Scientist: The target is Gas vesicle protein K from Streptomyces sp.: MTTQRRKVELDPDTVERDLARLVLTVVELLRQLMERQALRRVEGGDLTEEQEERIGLTLMLLEDRMELLRTRFGLEPEDLNLDLGPLGPLL

The starting binder is a nanobody, numbered sequentially along its chain: EVQLVESGGGLVQPGGSLTLSCAASGFSGRIYKMAWYRQAPGKKRELVAGIIGDSLIAYMDSVKGRFTISRDNAKNSVYLQMNSLRAEDTAVYYCAASQIGNPGRKYWGQGTLVTVSS

Predicted structure:
């Protein structure tokens, strides 16, 4: 017969915020990595002027969208933890 | 204390030009990214142009070809040359600066008003 699971009282807003924190942390990590890689390529002369403009605009708009989403879930920049504890900082 | 101070706003006729300046002070780290935003009455604040590092520059399509962003790292300053101004460019223009970090931090100036009117 179905075993009764231990029920933990969950606030739906808290669960949603915790999930958003995890997802946004990953997206923010990727955003910062893409930005660093884009700068290396620009400084190395690897990109055309058109590519530089497109990438620059995308990175600026992505940062703005990340801030909007973070704020919508009541998260501060510090809540997007890019340091994975024992695994150390990824950036 | 971190401060961004915009200047150069004013009243100008359509087709005219203005240069906005933004001076940054009080930063203890590297100023990685500087940008201009604007907010027209009743509208959301929007990106106008940005510069990432020394060389990665972005413009929104609405201003591309008319506005030029530049920076002077020795003065920790960013500039926006605005040419061929139109009535729809009327807004409060804000300077923003970002530092690299975990977390990164973003700072805003108080804004400077640009009015384009006959």
């Amino acid at each position: 017969m179905t075993t009764q699971r231990r029920k933990v009282e969950l606030d739906p807003d808290t669960v949603e915020r915790d999930l958003a924190r995890l997802v946004l942390t990953v997206v923010e990590l990727l955003r910062q990595l893409m930005e660093r890689q884009a700068l290396r390529r620009v400084e190395g002369g690897d990109l055309t002027e058109e590519q530089e403009e497109r990438i620059g605009l995308t990175l600026m708009l992505l940062e703005d969208r990340m801030e909007l989403l973070r704020t919508r879930f009541g998260l501060e920049p510090e809540d997007l933890n890019l340091d994975l504890g024992p695994l150390g900082p990824l950036l | 204390e971190v401060q961004l101070v915009e200047s150069g706003g004013g009243l100008v006729q359509p087709g005219g030009s203005l240069t906005l300046s933004c001076a940054a002070s009080g930063f203890s780290g590297r100023i990685y990214k500087m940008a201009w935003y604007r907010q027209a009455p009743g509208k959301k604040r929007e990106l106008v142009a940005g510069i990432i590092g020394d060389s990665l520059i972005a413009y929104m399509d609405s201003v591309k070809g008319r506005f030029t962003i530049s920076r002077d790292n020795a003065k920790n300053s960013v500039y926006l040359q605005m040419n061929s101004l139109r009535a729809e460019d009327t807004a409060v223009y804000y300077c923003a600066a970002s530092q690299i970090g975990n977390p990164g931090r973003k700072y805003w100036g108080q804004g400077t008003l640009v009015t384009v009117s006959s």

Colleague: All structures and binding outcomes here are computed predictions, untested by experiment.

Scientist: What do the binder substitutions Y32→H, K33→A, S55→R and N102→D do to binding?

Colleague: Decline, as predicted against the starting design, our reference. Binder K33 gives up salt bridges to target E35 and E63, and D102 sits near the like charge of target E78. These costs may outweigh the new hydrogen bond from H32 to target E35 and salt bridge from R55 to target E52.

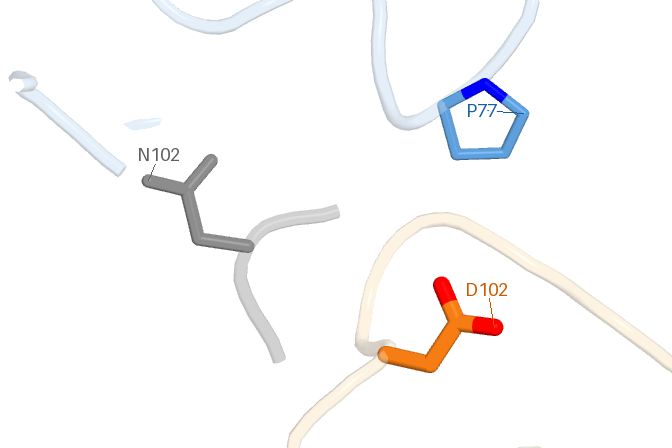
Binder N102→D near target P77, with the old binder overlaid on the new pose, the old side chain gray, the new orange and the target blue. The close-ups each come from a single predicted structure, whose polar contacts are dashed; the discussion ignores those that don't recur across predictions.

Scientist: Is S55→N with A58→G a gain or a loss?

Colleague: Seemingly neither; the prediction is a wash. Binder N55 settles against target V42, while removing the methyl at 58 loosens contact with target G56 and L57. These small changes may cancel.

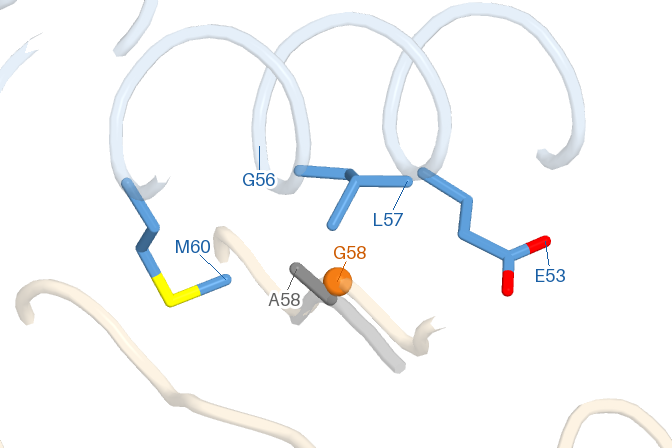
Binder A58→G beside target E53, G56, L57 and M60.

Scientist: Is Y32→L with I57→K an upgrade?

Colleague: Yes, a predicted upgrade, and the new reference. The contacts don't readily explain it: binder L32 only grazes target E35 and L39, where tyrosine packed. K57 brings positive charge near target E52 and E53, which might help, though it forms no salt bridge.

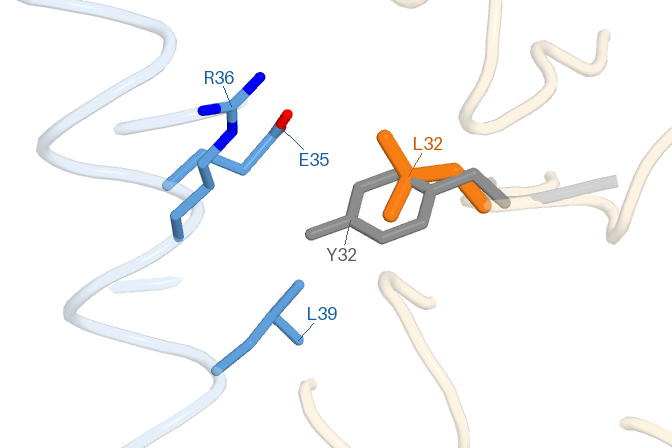
Binder Y32→L beside target E35, R36 and L39.

Scientist: Give me a verdict on A58→G with R105→K.

Colleague: Unchanged, in predicted binding. Glycine again loosens contact with the target helix. Binder K105 stays against target P77 but loses arginine's salt bridges to E76 and E78, suggesting that those bridges are dispensable.

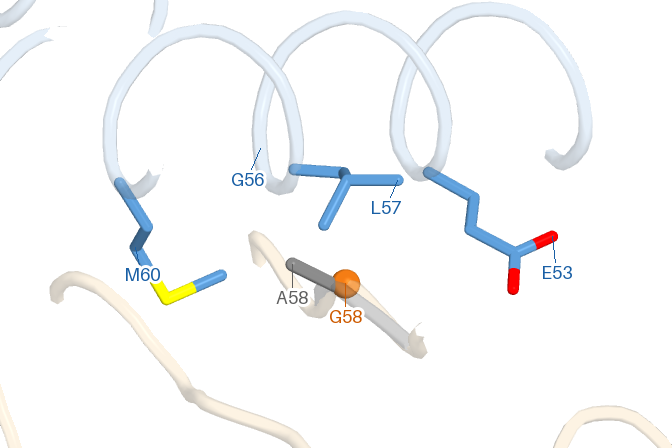
Binder A58→G facing target E53, G56, L57 and M60.

Scientist: Does binding gain or lose with G53→L, L56→F, Y59→L and P103→Q?

Colleague: It is predicted to lose heavily. Binder F56 reaches additional target residues, A38, L47 and I55, and L53 meets target L39. However, binder I52 loses that same L39, and positions 59 and 103 loosen from target E53 and Q32. The added bulk may displace existing packing.

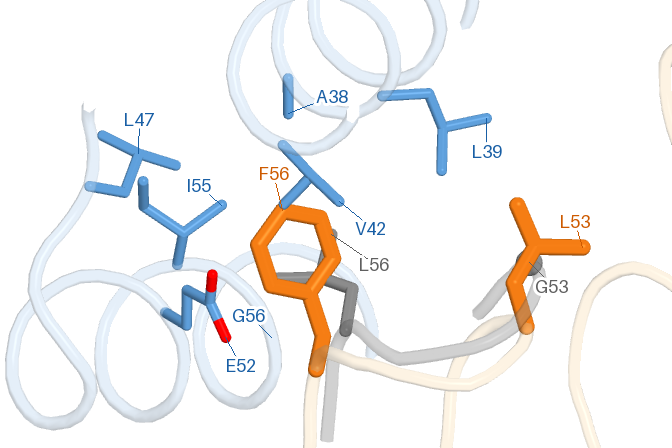
Binder L56→F and G53→L among target A38, L39, V42, L47 and I55.

Scientist: Would A35→W, I51→W, L56→H and R105→H be an upgrade?

Colleague: No, a large predicted downgrade. No reliable pose emerges, so the new contacts are unknown. Binder A35 and I51 had little or no target contact, and two tryptophans there might disturb the nanobody itself.

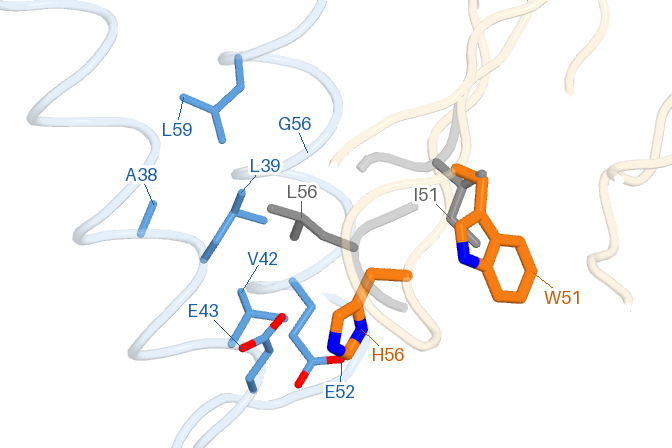
Binder L56→H and I51→W, shown with target L39, V42, E52 and G56.

Scientist: Sum up the effect of K33→L, A58→G, N102→E and K106→R.

Colleague: Essentially none on predicted binding. Binder position 33 trades its salt bridges, and an awkward closeness to positive target R31, for hydrophobic contact with target M60. R106 preserves the bridges to target D64 and E67. It looks like an even exchange, and the reference stays.

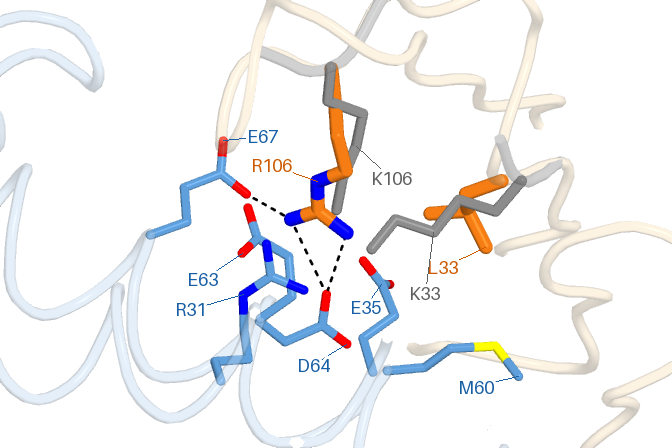
Binder K106→R and K33→L with target R31, E35, M60, E63, D64 and E67.

Scientist: Gain or loss for K33→A, I100→E, N102→D and R105→Y?

Colleague: A large loss, as modelled. Salt bridges from binder 33 and 105 disappear, the pose shifts, and binder Y37 loses its hydrogen bond to target D64. Removing two positive charges while adding two negative ones probably suits this acidic surface poorly.

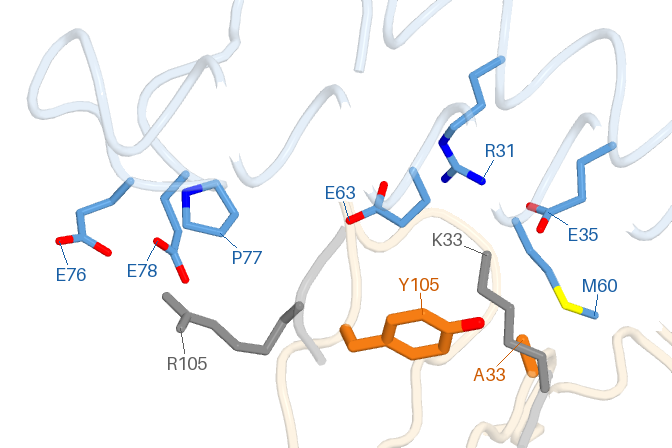
Binder R105→Y and K33→A with target E35, E63, E76, P77 and E78.

Scientist: Does I52→Y with K57→M count as an upgrade?

Colleague: No, a predicted downgrade. Binder Y52 keeps isoleucine's partners and adds a hydrogen bond to target E35, so its contacts don't explain the drop. M57 removes a positive charge near target E52 and E53, and binder Y59 loses its packing against E53. Either substitution could be responsible.

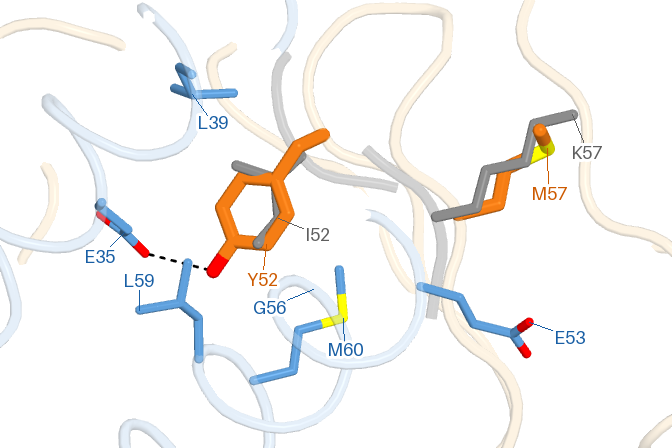
Binder I52→Y and K57→M with target E35, L39, E53, L59 and M60.

Scientist: What is the verdict on L56→Y with P103→T?

Colleague: Decline, probably, though this prediction is uncertain. Binder Y56 and T103 gain hydrogen bonds to the target backbone at A38 and P77. Yet binder I52 loses target L39, as it did alongside F56, hinting that a ring at 56 crowds its neighbors.

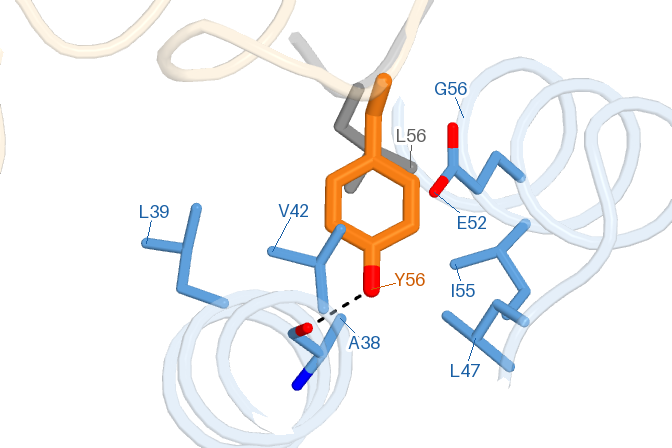
Binder L56→Y among target A38, L39, V42, E52 and I55.

Scientist: Are G50→V, L56→R, K57→E and P103→Y a gain or a loss?

Colleague: A large predicted loss. Binder R56 forms a salt bridge with target E52 and V50 presses on target M60, but binder I52 comes away from target L39, L59 and M60. Losing that hydrophobic seat may be costly, as may placing E57 near target E53.

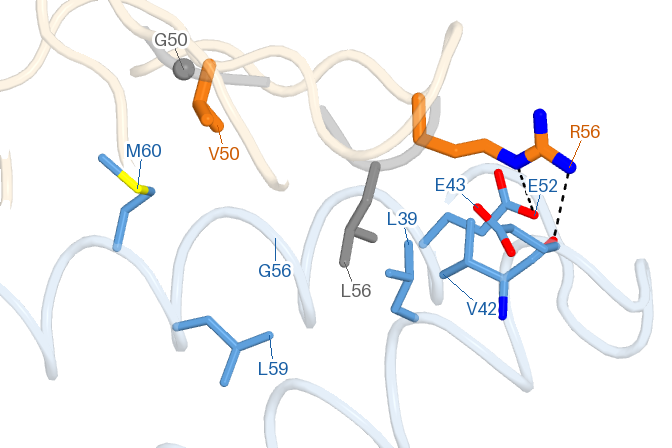
Binder L56→R and G50→V with target L39, V42, E52, L59 and M60.

Scientist: Is the variant with S55→N, A58→G, S98→R and R105→K an upgrade?

Colleague: Yes, a slight predicted upgrade, and all four enter the reference. Binder S98 had no stable partner, whereas arginine reaches target E63 and forms a salt bridge. The other three appeared in neutral variants, so R98 is the likeliest contributor, though it is not tested alone.

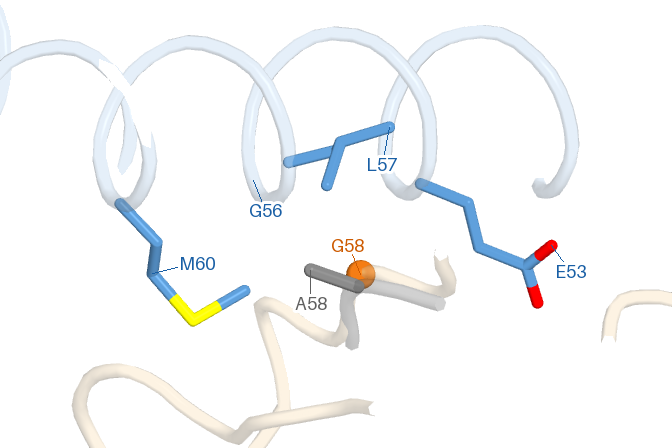
Binder A58→G next to target E53, G56, L57 and M60.

Scientist: Describe the consequence of G29→F, K33→A, I100→E and N102→D.

Colleague: Negligible, by prediction. Binder F29 and E100 find no lasting partner, D102 lies near the like charge of target E78, and A33 forfeits the bridges to target E35 and E63. Earlier variants with A33 fared worse, so perhaps binder R98 now covers for the lysine.

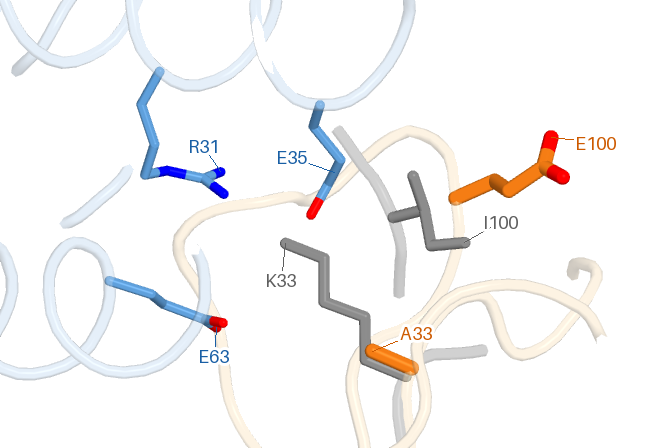
Binder K33→A and I100→E with target R31, E35 and E63.

Scientist: Would you call G58→I with P103→R a gain or a loss?

Colleague: A large loss in expected binding. Binder I58 lies against target E53, G56, L57 and M60, which glycine only brushed, and R103 reaches target N81. Meanwhile binder I52 loses target E35 and L59. A branched side chain at 58 may wedge the surfaces apart.

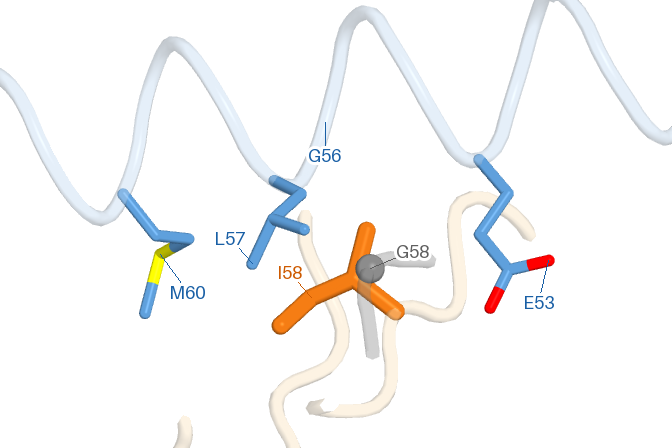
Binder G58→I beside target E53, G56, L57 and M60.

Scientist: Do I52→M, N55→W, G58→Q and K106→Y make an upgrade?

Colleague: No, a steep predicted downgrade, with no trustworthy pose to interpret. The variant alters the hydrophobic contact at binder 52 and removes the charge that paired with target D64 and E67, but no single substitution can be blamed.

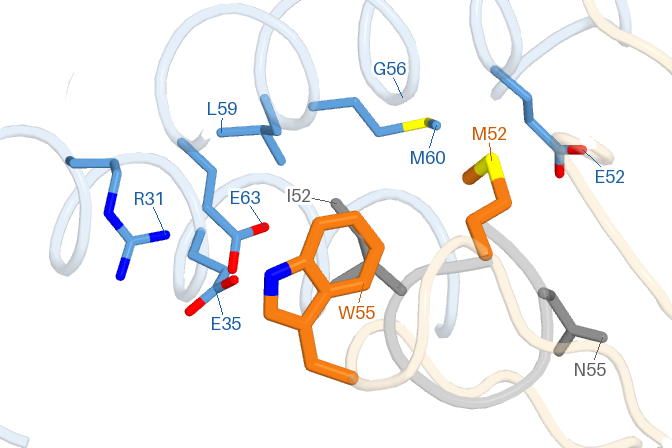
Binder I52→M and N55→W, shown with target E35, E52, L59 and M60.

Scientist: A verdict on K33→R, N55→F, L56→S and Y59→I?

Colleague: Decline, and the predicted drop is large. Binder R33 bridges to target E63 and D64, and F55 rests on target V42. But S56 gives up leucine's packing on target L39 and G56, I59 loses target E53, and binder I52 slips off target E35 and L39. The new contacts apparently cannot compensate.

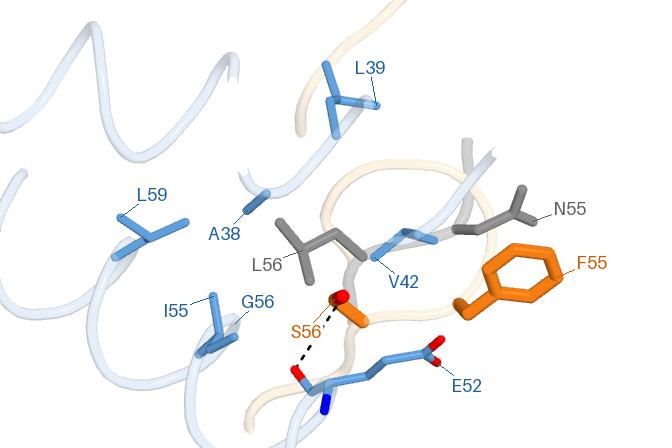
Binder L56→S and N55→F with target L39, V42, E52 and G56.

Scientist: Is it a gain or a loss with G58→I, R98→K, P103→W and K106→Y?

Colleague: A large computed loss. Binder W103 spreads over target P77, E78, D79 and N81, and K98 keeps the bridge to target E63, but Y106 loses those to target D64 and E67. The pose shifts and binder I52 again loses target E35 and L59, consistent with crowding at 58.

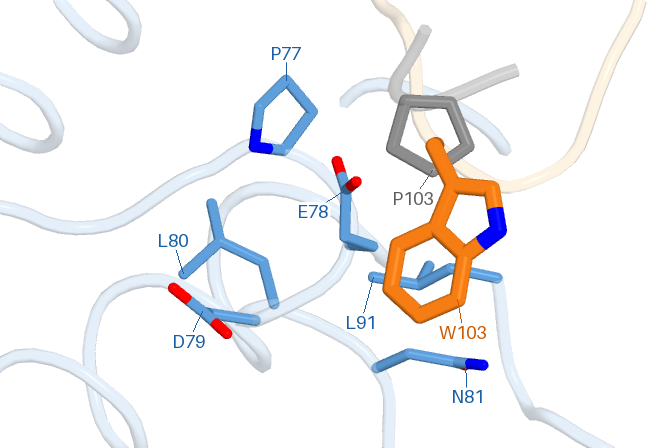
Binder P103→W beside target P77, E78, D79 and N81.

Scientist: Is K33→L with N102→E an upgrade?

Colleague: Yes, a predicted upgrade, and it becomes the reference. Binder L33 packs against target M60 and removes lysine's charge from beside target R31. E102 has no stable contact, while the binder's G104 backbone gains a hydrogen bond to target R70. Both substitutions appeared in a neutral variant lacking R98, so they may pay off once that arginine can take over the lysine's salt bridges.

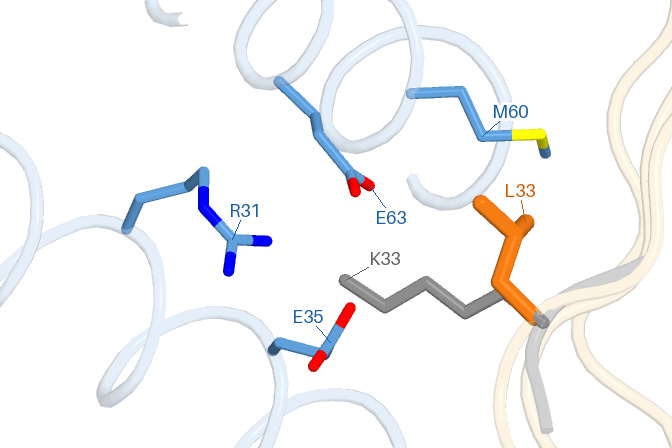
Binder K33→L with target R31, E35, M60 and E63.

Scientist: Which design is best overall?

Colleague: That one, predicted to be far better than the start, with a confidently modelled interface. It carries Y32→L, K33→L, S55→N, I57→K, A58→G, S98→R, N102→E and R105→K: EVQLVESGGGLVQPGGSLTLSCAASGFSGRILLMAWYRQAPGKKRELVAGIIGDNLKGYMDSVKGRFTISRDNAKNSVYLQMNSLRAEDTAVYYCAARQIGEPGKKYWGQGTLVTVSS

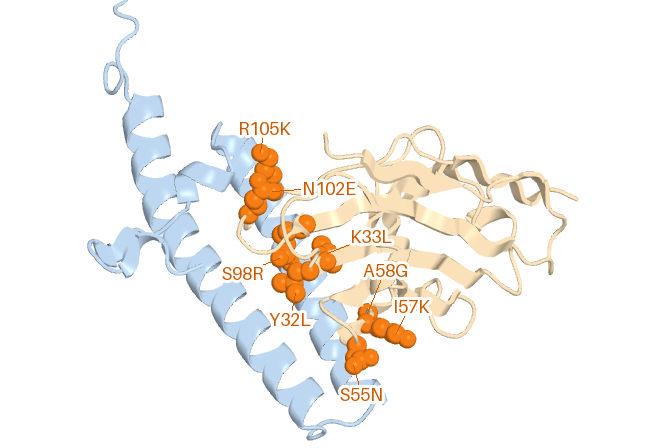
The whole final complex, with the target pale blue, the binder pale orange and side chains that differ from the start as orange spheres.

Scientist: What does this target want from a binder?

Colleague: The predictions favor medium-sized aliphatic side chains against its helices: binder I52 on target E35, L39, L59 and M60, binder L56 on target L39, E52 and G56, and binder L33 on target M60. The binder's framework L47 and M60 extend this patch to target L61.

Around it, they favor positive charges that reach acidic partners: binder R98 to target E35 and E63, K106 to target D64 and E67, and K64 to target E53. Binder Y37 and the G104 backbone add hydrogen bonds to target D64 and R70, and Y59 rests on target E53.

They also favor keeping binder 58 small, and disfavor variants with rings at 56 or tyrosine at 106, though those substitutions always came with others. Above all, they argue against added bulk that makes new contacts while pulling binder I52 from its seat.